Side-chain edits to a nanobody against the TFIIE alpha subunit

A methionine in a helix near the N-terminus marks the binding site on this target, the alpha subunit of transcription initiation factor IIE from Nitrososphaerota, possibly a single domain of it. The starting nanobody surrounds that methionine with all three CDR loops and also reaches along the C-terminal helix. The structures here are predicted, and every binding outcome is computed from them rather than measured.

Target sequence: MIDKYEDPFVKISYMIGGDEYLKVARSLLKSQDGTDEEIASSTGLRINMVRKVLYDLFGKALITGVRVKDERKGWFVYRWRSRRDEVENFIENQKKRLVKDFNRD

Starting nanobody: QVQLVESGGGSVQAGGSLRLSCAASGSISGLFIMAWFRQAPGKGREGVAVIFFVIVYADAVKGRFTISQDNAKNTLYLQMNSLKPEDTAMYYCAAANRISTDEGQSYIEAIAYWGQGTQVTVSS

A model of the two together, with the target as the first chain:
């Protein structure tokens, strides 16, 4: 019943969007960062699904990305990583919402 | 799908105790939020206690009620001590496997699964 996952980033990601979010979140924690292609290869998810998940988590400030040059191919790619400091803030805000809902007058 | 079945309700005098149980079955591995709500006659449904990343209690029950769970039995509990007549209500087990990140949406609106309820009556 209570989530058996250890990392709050993984738990929150699953609670937002289910199994695809869980897989992407686990991949990012394991590699500490990653490109959309690396995440797709690691998870077995289609690249368009990985991008959808990454953009959603980025829009919620739960991940960040930096542009880096891919030295092998000579073009720029984003490397994504979790915002663990923002995950704790996200959880604190959800607690405040719960308290507000439970004490509506 | 998920089924929630409450039990342990009944009649008790003020100052007494009851322990409510909620047996969860079905596709329960994805349930991250488990909660108790209550509804007094003629009133809206209100939150009592929730297990999320932390435990949260409504102010009216803090120090008197304790929410807990037994994962081996897939059962949620509400230990209700020092009961008062104003605690008289139908008590509902509730669960969710998703949250809403939209500002302004309450968590009660995100609840996906409800039990049938168990009646608690506290007399003077």
């Amino acid at each position: 019943m209570i989530d058996k996952y250890e990392d709050p980033f993984v738990k929150i990601s699953y609670m937002i969007g289910g199994d695809e979010y869980l897989k992407v979140a686990r991949s990012l924690l394991k590699s500490q960062d990653g490109t959309d292609e690396e995440i797709a290869s690691s998870t077995g998810l289609r690249i368009n699904m990985v991008r959808k998940v990454l953009y959603d988590l980025f829009g919620k400030a739960l991940i960040t990305g930096v542009r880096v040059k891919d030295e092998r191919k000579g073009w720029f790619v984003y490397r994504w990583r979790s915002r663990r400091d923002e995950v704790e803030n996200f959880i604190e805000n959800q607690k405040k919402r719960l308290v507000k809902d439970f004490n509506r007058d | 799908q998920v089924q929630l079945v409450e039990s342990g309700g009944g009649s008790v005098q003020a100052g007494g105790s009851l322990r409510l149980s909620c047996a969860a079955s079905g596709s329960i591995s994805g349930l991250f939020i488990m909660a108790w709500f209550r509804q007094a006659p003629g009133k809206g449904r209100e939150g009592v206690a929730v297990i999320f990343f932390v435990i949260v209690y409504a102010d009216a029950v803090k120090g008197r009620f304790t929410i807990s769970q037994d994962n081996a039995k897939n059962t949620l509990y509400l230990q209700m001590n020092s009961l008062k007549p104003e605690d008289t209500a139908m008590y509902y087990c509730a669960a969710a496997n998703r949250i809403s990140t939209d500002e302004g949406q309450s968590y009660i609106e995100a609840i996906a699964y409800w039990g049938q309820g168990t009646q608690v009556t506290v007399s003077s």

Numbering is sequential along each chain, with no antibody scheme applied. Edits always refer to the binder, and each candidate is made from, and compared with, the best design so far, called the incumbent.

With F52Y/T101M installed, the nanobody is predicted to be an equivalent binder, and the starting design stays. In CDR2, F52 rests against target M15, Q94 and L98, whereas tyrosine keeps only M15. In CDR3, methionine trades the contact of T101 with target K60 for I12, M15, I16 and Q94, while retaining F90. Binder D102 gains a salt bridge to K60, but binder I99 loses its backbone hydrogen bond with M15. Gains and losses may cancel.

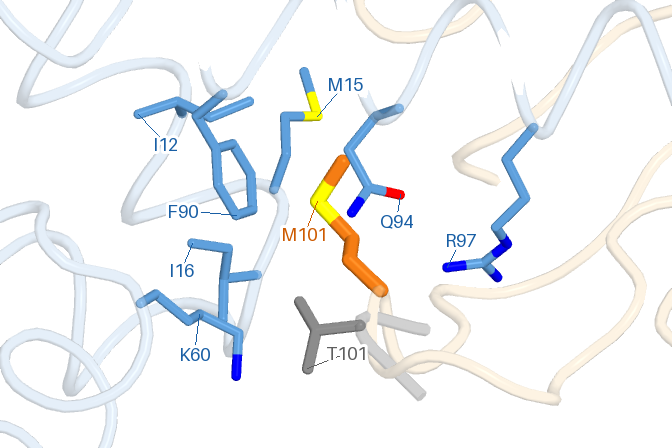
T101M is shown with the old side chain in gray, the new one in orange, and target residues including M15, F90 and Q94 in blue. Each close-up shows one of several predicted models, with close polar atoms joined by dashes; the description keeps to bonds found in a majority of the models.

For the G30S/E103P variant, we expect stronger binding than the incumbent's, and it takes over. CDR1 position 30 only grazes target Y14 as either residue, and CDR3 position 103 has no lasting target contact. The contacts do not explain the gain, although replacing a glycine and adding a proline could both stiffen the loops.

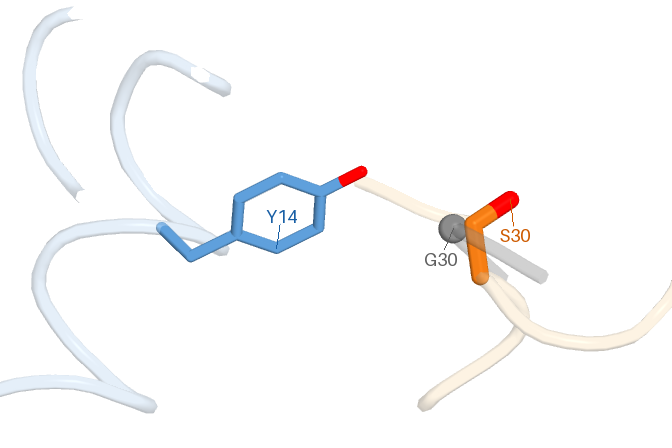
G30S is shown beside target Y14.

With F53L/V56R/D102T, the nanobody likely ranks far below the incumbent, and no reliable complex emerges. In the incumbent, CDR2 residue F53 sits among target K11, I12, M15 and I91, V56 meets target V99, and CDR3 residue D102 has a backbone-mediated hydrogen bond to target R97. Losing the ring or putting charge against a nonpolar patch could each be costly, but the edits cannot be separated.

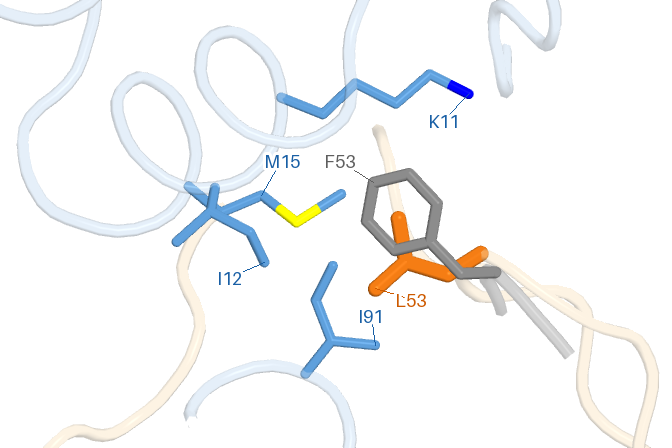
F53L is shown with target K11, I12, M15 and I91.

All told, the R98S/S106K variant is predicted to bind more weakly and is dropped. Both edits lie in CDR3. Binder R98 leans on target M15, a contact the short serine does not sustain. S106 merely brushes target D101 and R104, and lysine places a like charge near that arginine. Lost packing and repulsion are both plausible causes.

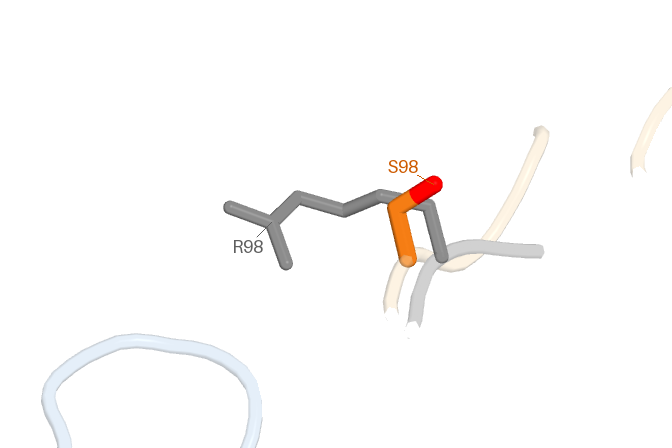
R98S is shown with the old binder laid onto the new pose and no target residue near enough to draw.

With S100R installed, the model gives an inferior binder, so the incumbent holds. S100 in CDR3 makes a backbone-mediated hydrogen bond with target R97, while arginine only skims Q94 and R97. The small serine probably suits a close approach that the replacement disrupts.

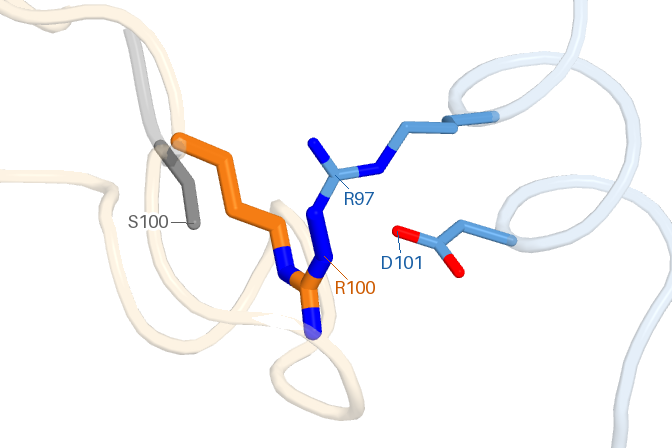
S100R is shown with target R97 and D101.

For the D59E/R98M variant, we expect weaker binding, and it is set aside. In the incumbent, D59 in CDR2 lies against and hydrogen-bonds to target N103, and R98 meets target M15. The edits lengthen one side chain and uncharge the other, but the modelled pose is too uncertain to show which matters.

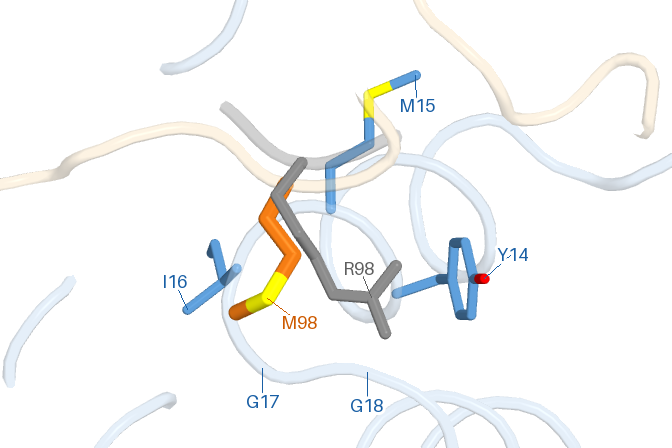
R98M is shown with target Y14, M15, I16, G17 and G18.

With Y107L, the nanobody likely ranks alongside the incumbent, which is retained. This CDR3 tyrosine hydrogen-bonds to target Q94 and lies against R97 and L98. Leucine gives up Q94 and R97, adds F102, and keeps both L98 and a backbone hydrogen bond to D101. Nonpolar packing appears able to stand in for the hydroxyl's bond.

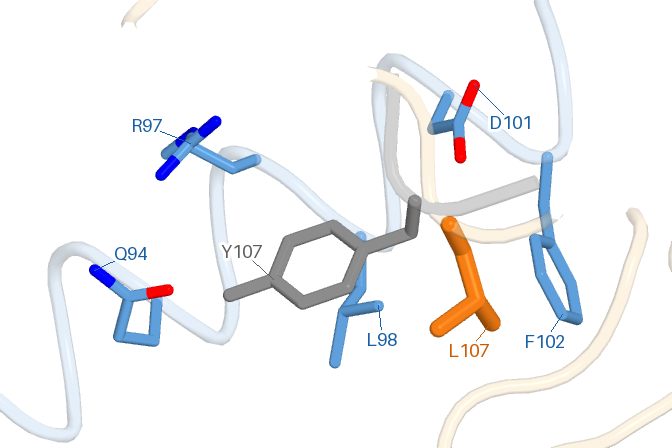
Y107L is shown with target Q94, R97, L98, D101 and F102.

Overall, the S30A/I99M variant is computed to bind more weakly and is not kept. Position 30 stays marginal to target Y14. CDR3 residue I99 contacts target M15, I16, F90 and Q94 and shares a backbone-to-backbone hydrogen bond with M15, whereas methionine retains only packing with M15. The branched isoleucine may hold this loop better, although its edit is not tested alone.

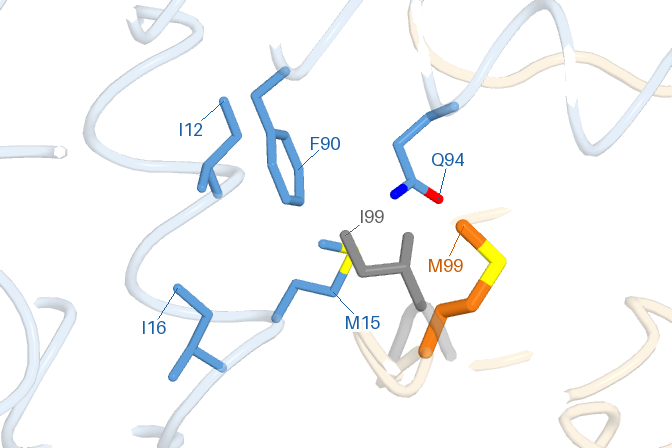
I99M is shown with target I12, M15, I16, F90 and Q94.

With D59G/S100D installed, the prediction is an inferior binder, leaving the incumbent in place. Glycine preserves the backbone hydrogen bond to target N103 but loses the packing there. Aspartate at 100 loses the bond to target R97 and makes no persistent contact. Since arginine also loses that bond, fit may matter more than charge at this position.

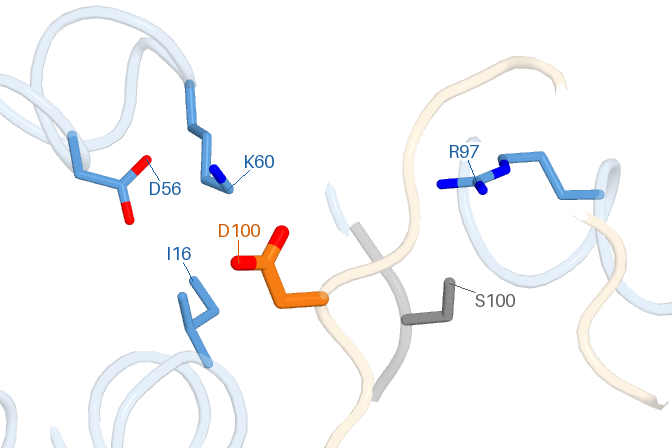
S100D is shown with target I16, D56, K60 and R97.

For the F52R/F53I/Y107K variant, we expect far weaker binding, and it is discarded without a trustworthy pose. The edits remove three aromatic rings that together cover target M15, L98 and their neighbors. They also bring positive charges toward a helix already carrying K95 and R97. Either change could contribute.

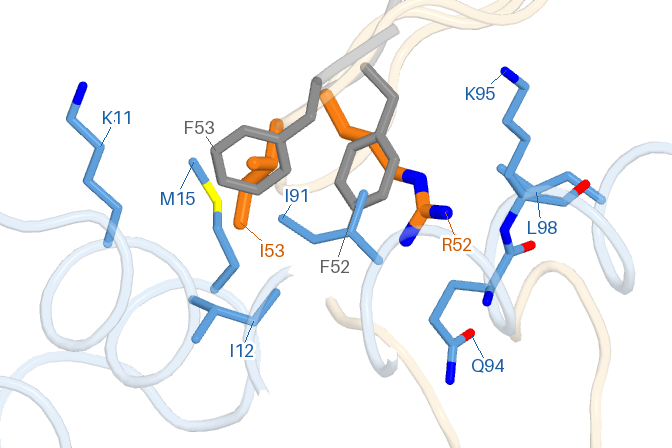
F53I and F52R are shown with target residues including I12, M15, I91 and L98.

With F32S, the nanobody likely ranks above the incumbent and replaces it. The CDR1 phenylalanine touches target I2, Y14 and M15, and serine keeps only M15. However, binder R98 now reaches target Y14, V56 reaches L98, and A58 reaches F102, while F52 loses M15. Removing the ring may let the other loops settle more favorably.

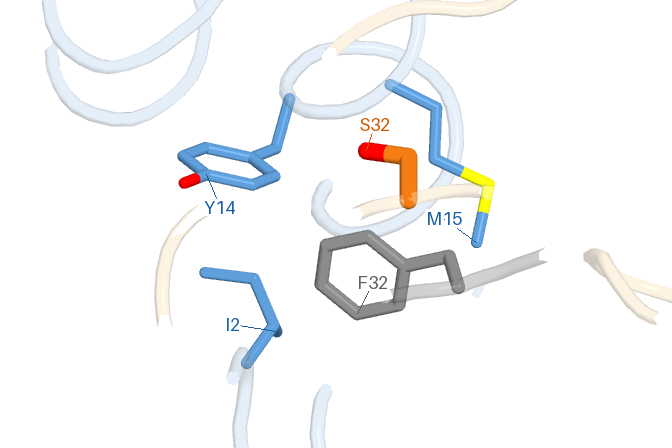
F32S is shown with target I2, Y14 and M15.

Taken together, Y107I/A110M is predicted to weaken binding, and the incumbent stands. Isoleucine exchanges the hydrogen bond to target Q94 for packing against D101 and F102, while keeping L98. Also in CDR3, position 110 goes from no regular contact to a glancing one with target R97, and binder S100 loses its hydrogen bond to that residue. The methionine may disturb the loop, but neither edit is isolated.

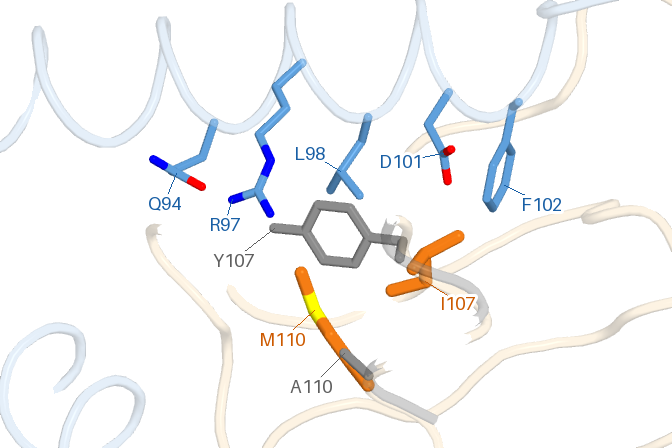
Y107I and A110M are shown with target Q94, R97, L98, D101 and F102.

With V56F installed, the nanobody is modelled as an inferior binder and is not adopted. Valine fits against target K95, L98 and V99. Phenylalanine keeps V99 and reaches F102 but leaves the other two, and binder R98 loses target Y14. The ring is probably too bulky for this spot on the helix.

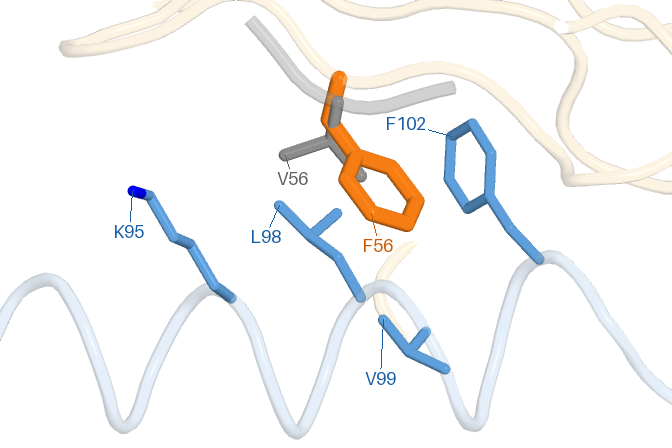
V56F is shown with target K95, L98, V99 and F102.

For the I55N/V56L/Y107I variant, we expect far stronger binding, and it becomes the incumbent. CDR2 position 55 has no sustained target contact before or after. Leucine at 56 keeps target K95, L98 and V99, and isoleucine at 107 again trades Q94 for packing with D101 and F102. Binder F52 adds target I12 and M15, and binder S29 gains a backbone hydrogen bond to Y14, although I99 loses F90 and Q94. A better overall seating is plausible. Y107I also appears in the preceding weaker pair with A110M, and no single edit can be credited.

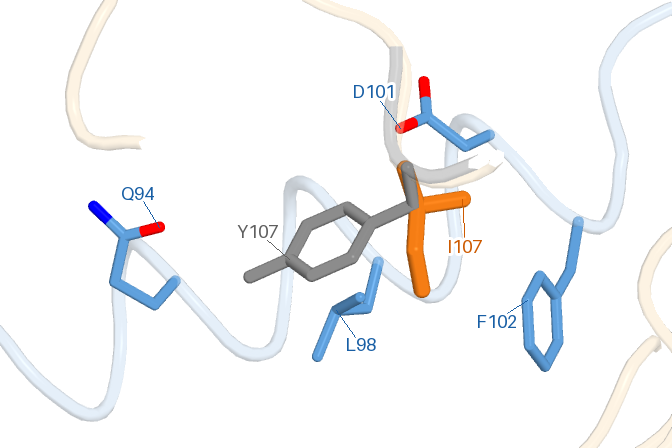
Y107I is shown with target Q94, L98, D101 and F102.

With F52Y/Y57F/R98D, the nanobody likely ranks far below the incumbent and is rejected, with no dependable placement on the target. In the incumbent, F52 spans target I12, M15, Q94, K95 and L98, CDR2 residue Y57 lightly touches V99 and F102, and R98 lies along Y14, M15, G17 and G18. F52Y is tolerated earlier alongside T101M, so the short, acidic residue at 98 is a reasonable suspect, though the background now differs.

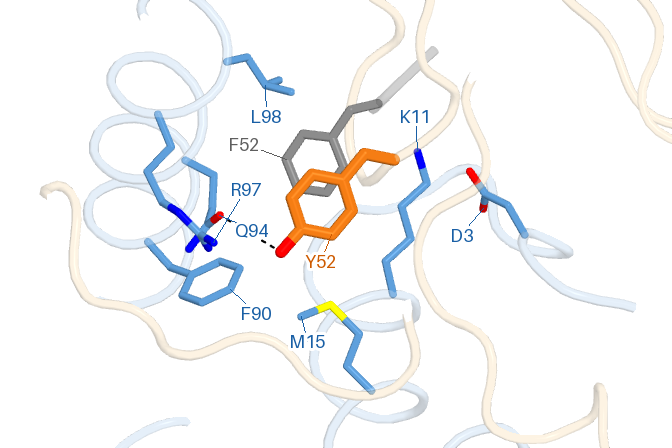
F52Y is shown with target residues including M15, F90, Q94 and L98.

All told, the F53V variant is predicted to bind far more weakly, and the incumbent remains. F53 contacts target P8, K11, I12, M15 and I91, and valine keeps all but I12. Farther away, binder L56 loses target V99, and D59 loses packing and a hydrogen bond with N103. The ring probably fills this pocket and steadies CDR2, consistent with the poor predictions for candidates carrying leucine or isoleucine here.

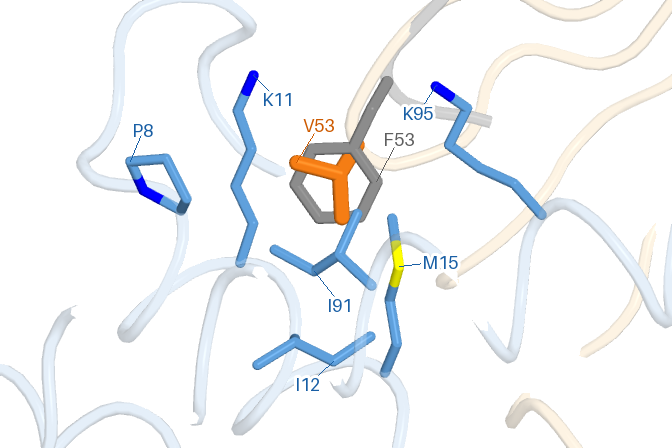
F53V is shown with target P8, K11, I12, M15, I91 and K95.

With S29D/F52W/L56P installed, the model gives a far inferior binder, which is not carried forward. In CDR1, aspartate loses the backbone hydrogen bonds of S29 to target M1 and Y14. Tryptophan at 52 loses I12 and K95, proline at 56 keeps only L98, and binder F53 slips from P8 and M15. The larger ring and the constrained proline may both distort CDR2.

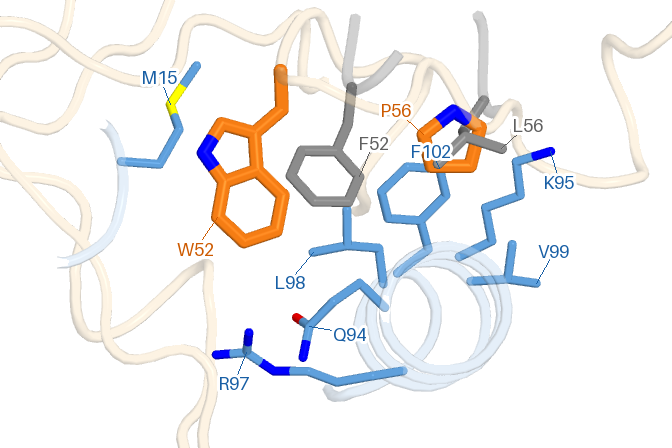
F52W and L56P are shown with target residues including M15, K95, L98 and V99.

For the I33T variant, we expect weaker binding, so the incumbent is unchanged. This CDR1 isoleucine rests against target L98, while the smaller, polar threonine holds no stable contact. Binder R98 also loses target Y14. The position appears to need nonpolar bulk.

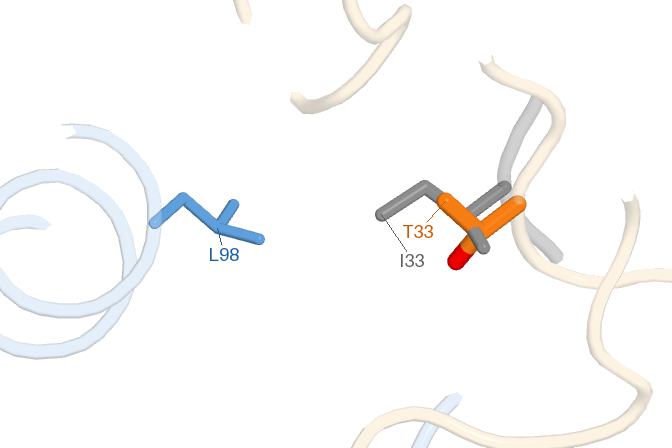
I33T is shown beside target L98.

The best design overall carries G30S/F32S/I55N/V56L/E103P/Y107I. It is predicted to bind far better than the starting nanobody, with a confidently modelled interface.

Final nanobody: QVQLVESGGGSVQAGGSLRLSCAASGSISSLSIMAWFRQAPGKGREGVAVIFFVNLYADAVKGRFTISQDNAKNTLYLQMNSLKPEDTAMYYCAAANRISTDPGQSIIEAIAYWGQGTQVTVSS

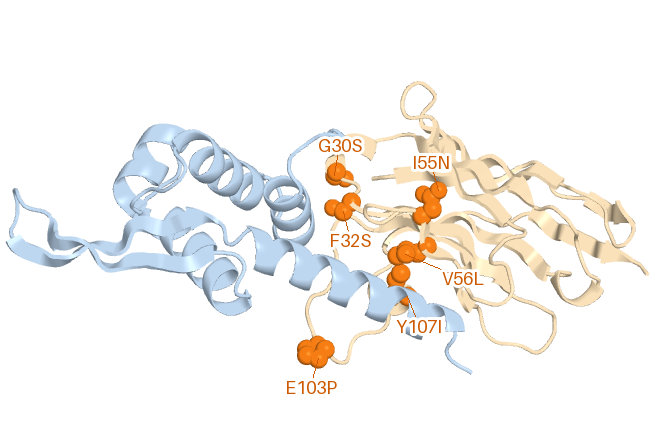
The final complex is shown with the target in pale blue, the binder in pale orange, and side chains that differ from the start as orange spheres.

The predictions favor a binder that covers the largely nonpolar surface around target M15 and L98 with well-fitted side chains. Phenylalanine at binder position 53 has the clearest support, in the pocket formed by target P8, K11, I12, M15 and I91, with F52 beside it bridging both helices. Aliphatic residues suit the C-terminal helix: isoleucine at 33, leucine or valine at 56, and isoleucine or leucine at 107, where tyrosine also serves. Near target M15, the models prefer a small serine at 32 and retain R98 and I99, though those two are only edited in combination. Binder S29, D59 and S100 are associated with hydrogen bonds to target Y14, N103 and R97, respectively, and are best left alone. The predictions disfavor shrinking position 53, adding a ring at 56, a small polar residue at 33, and charged replacements at 100.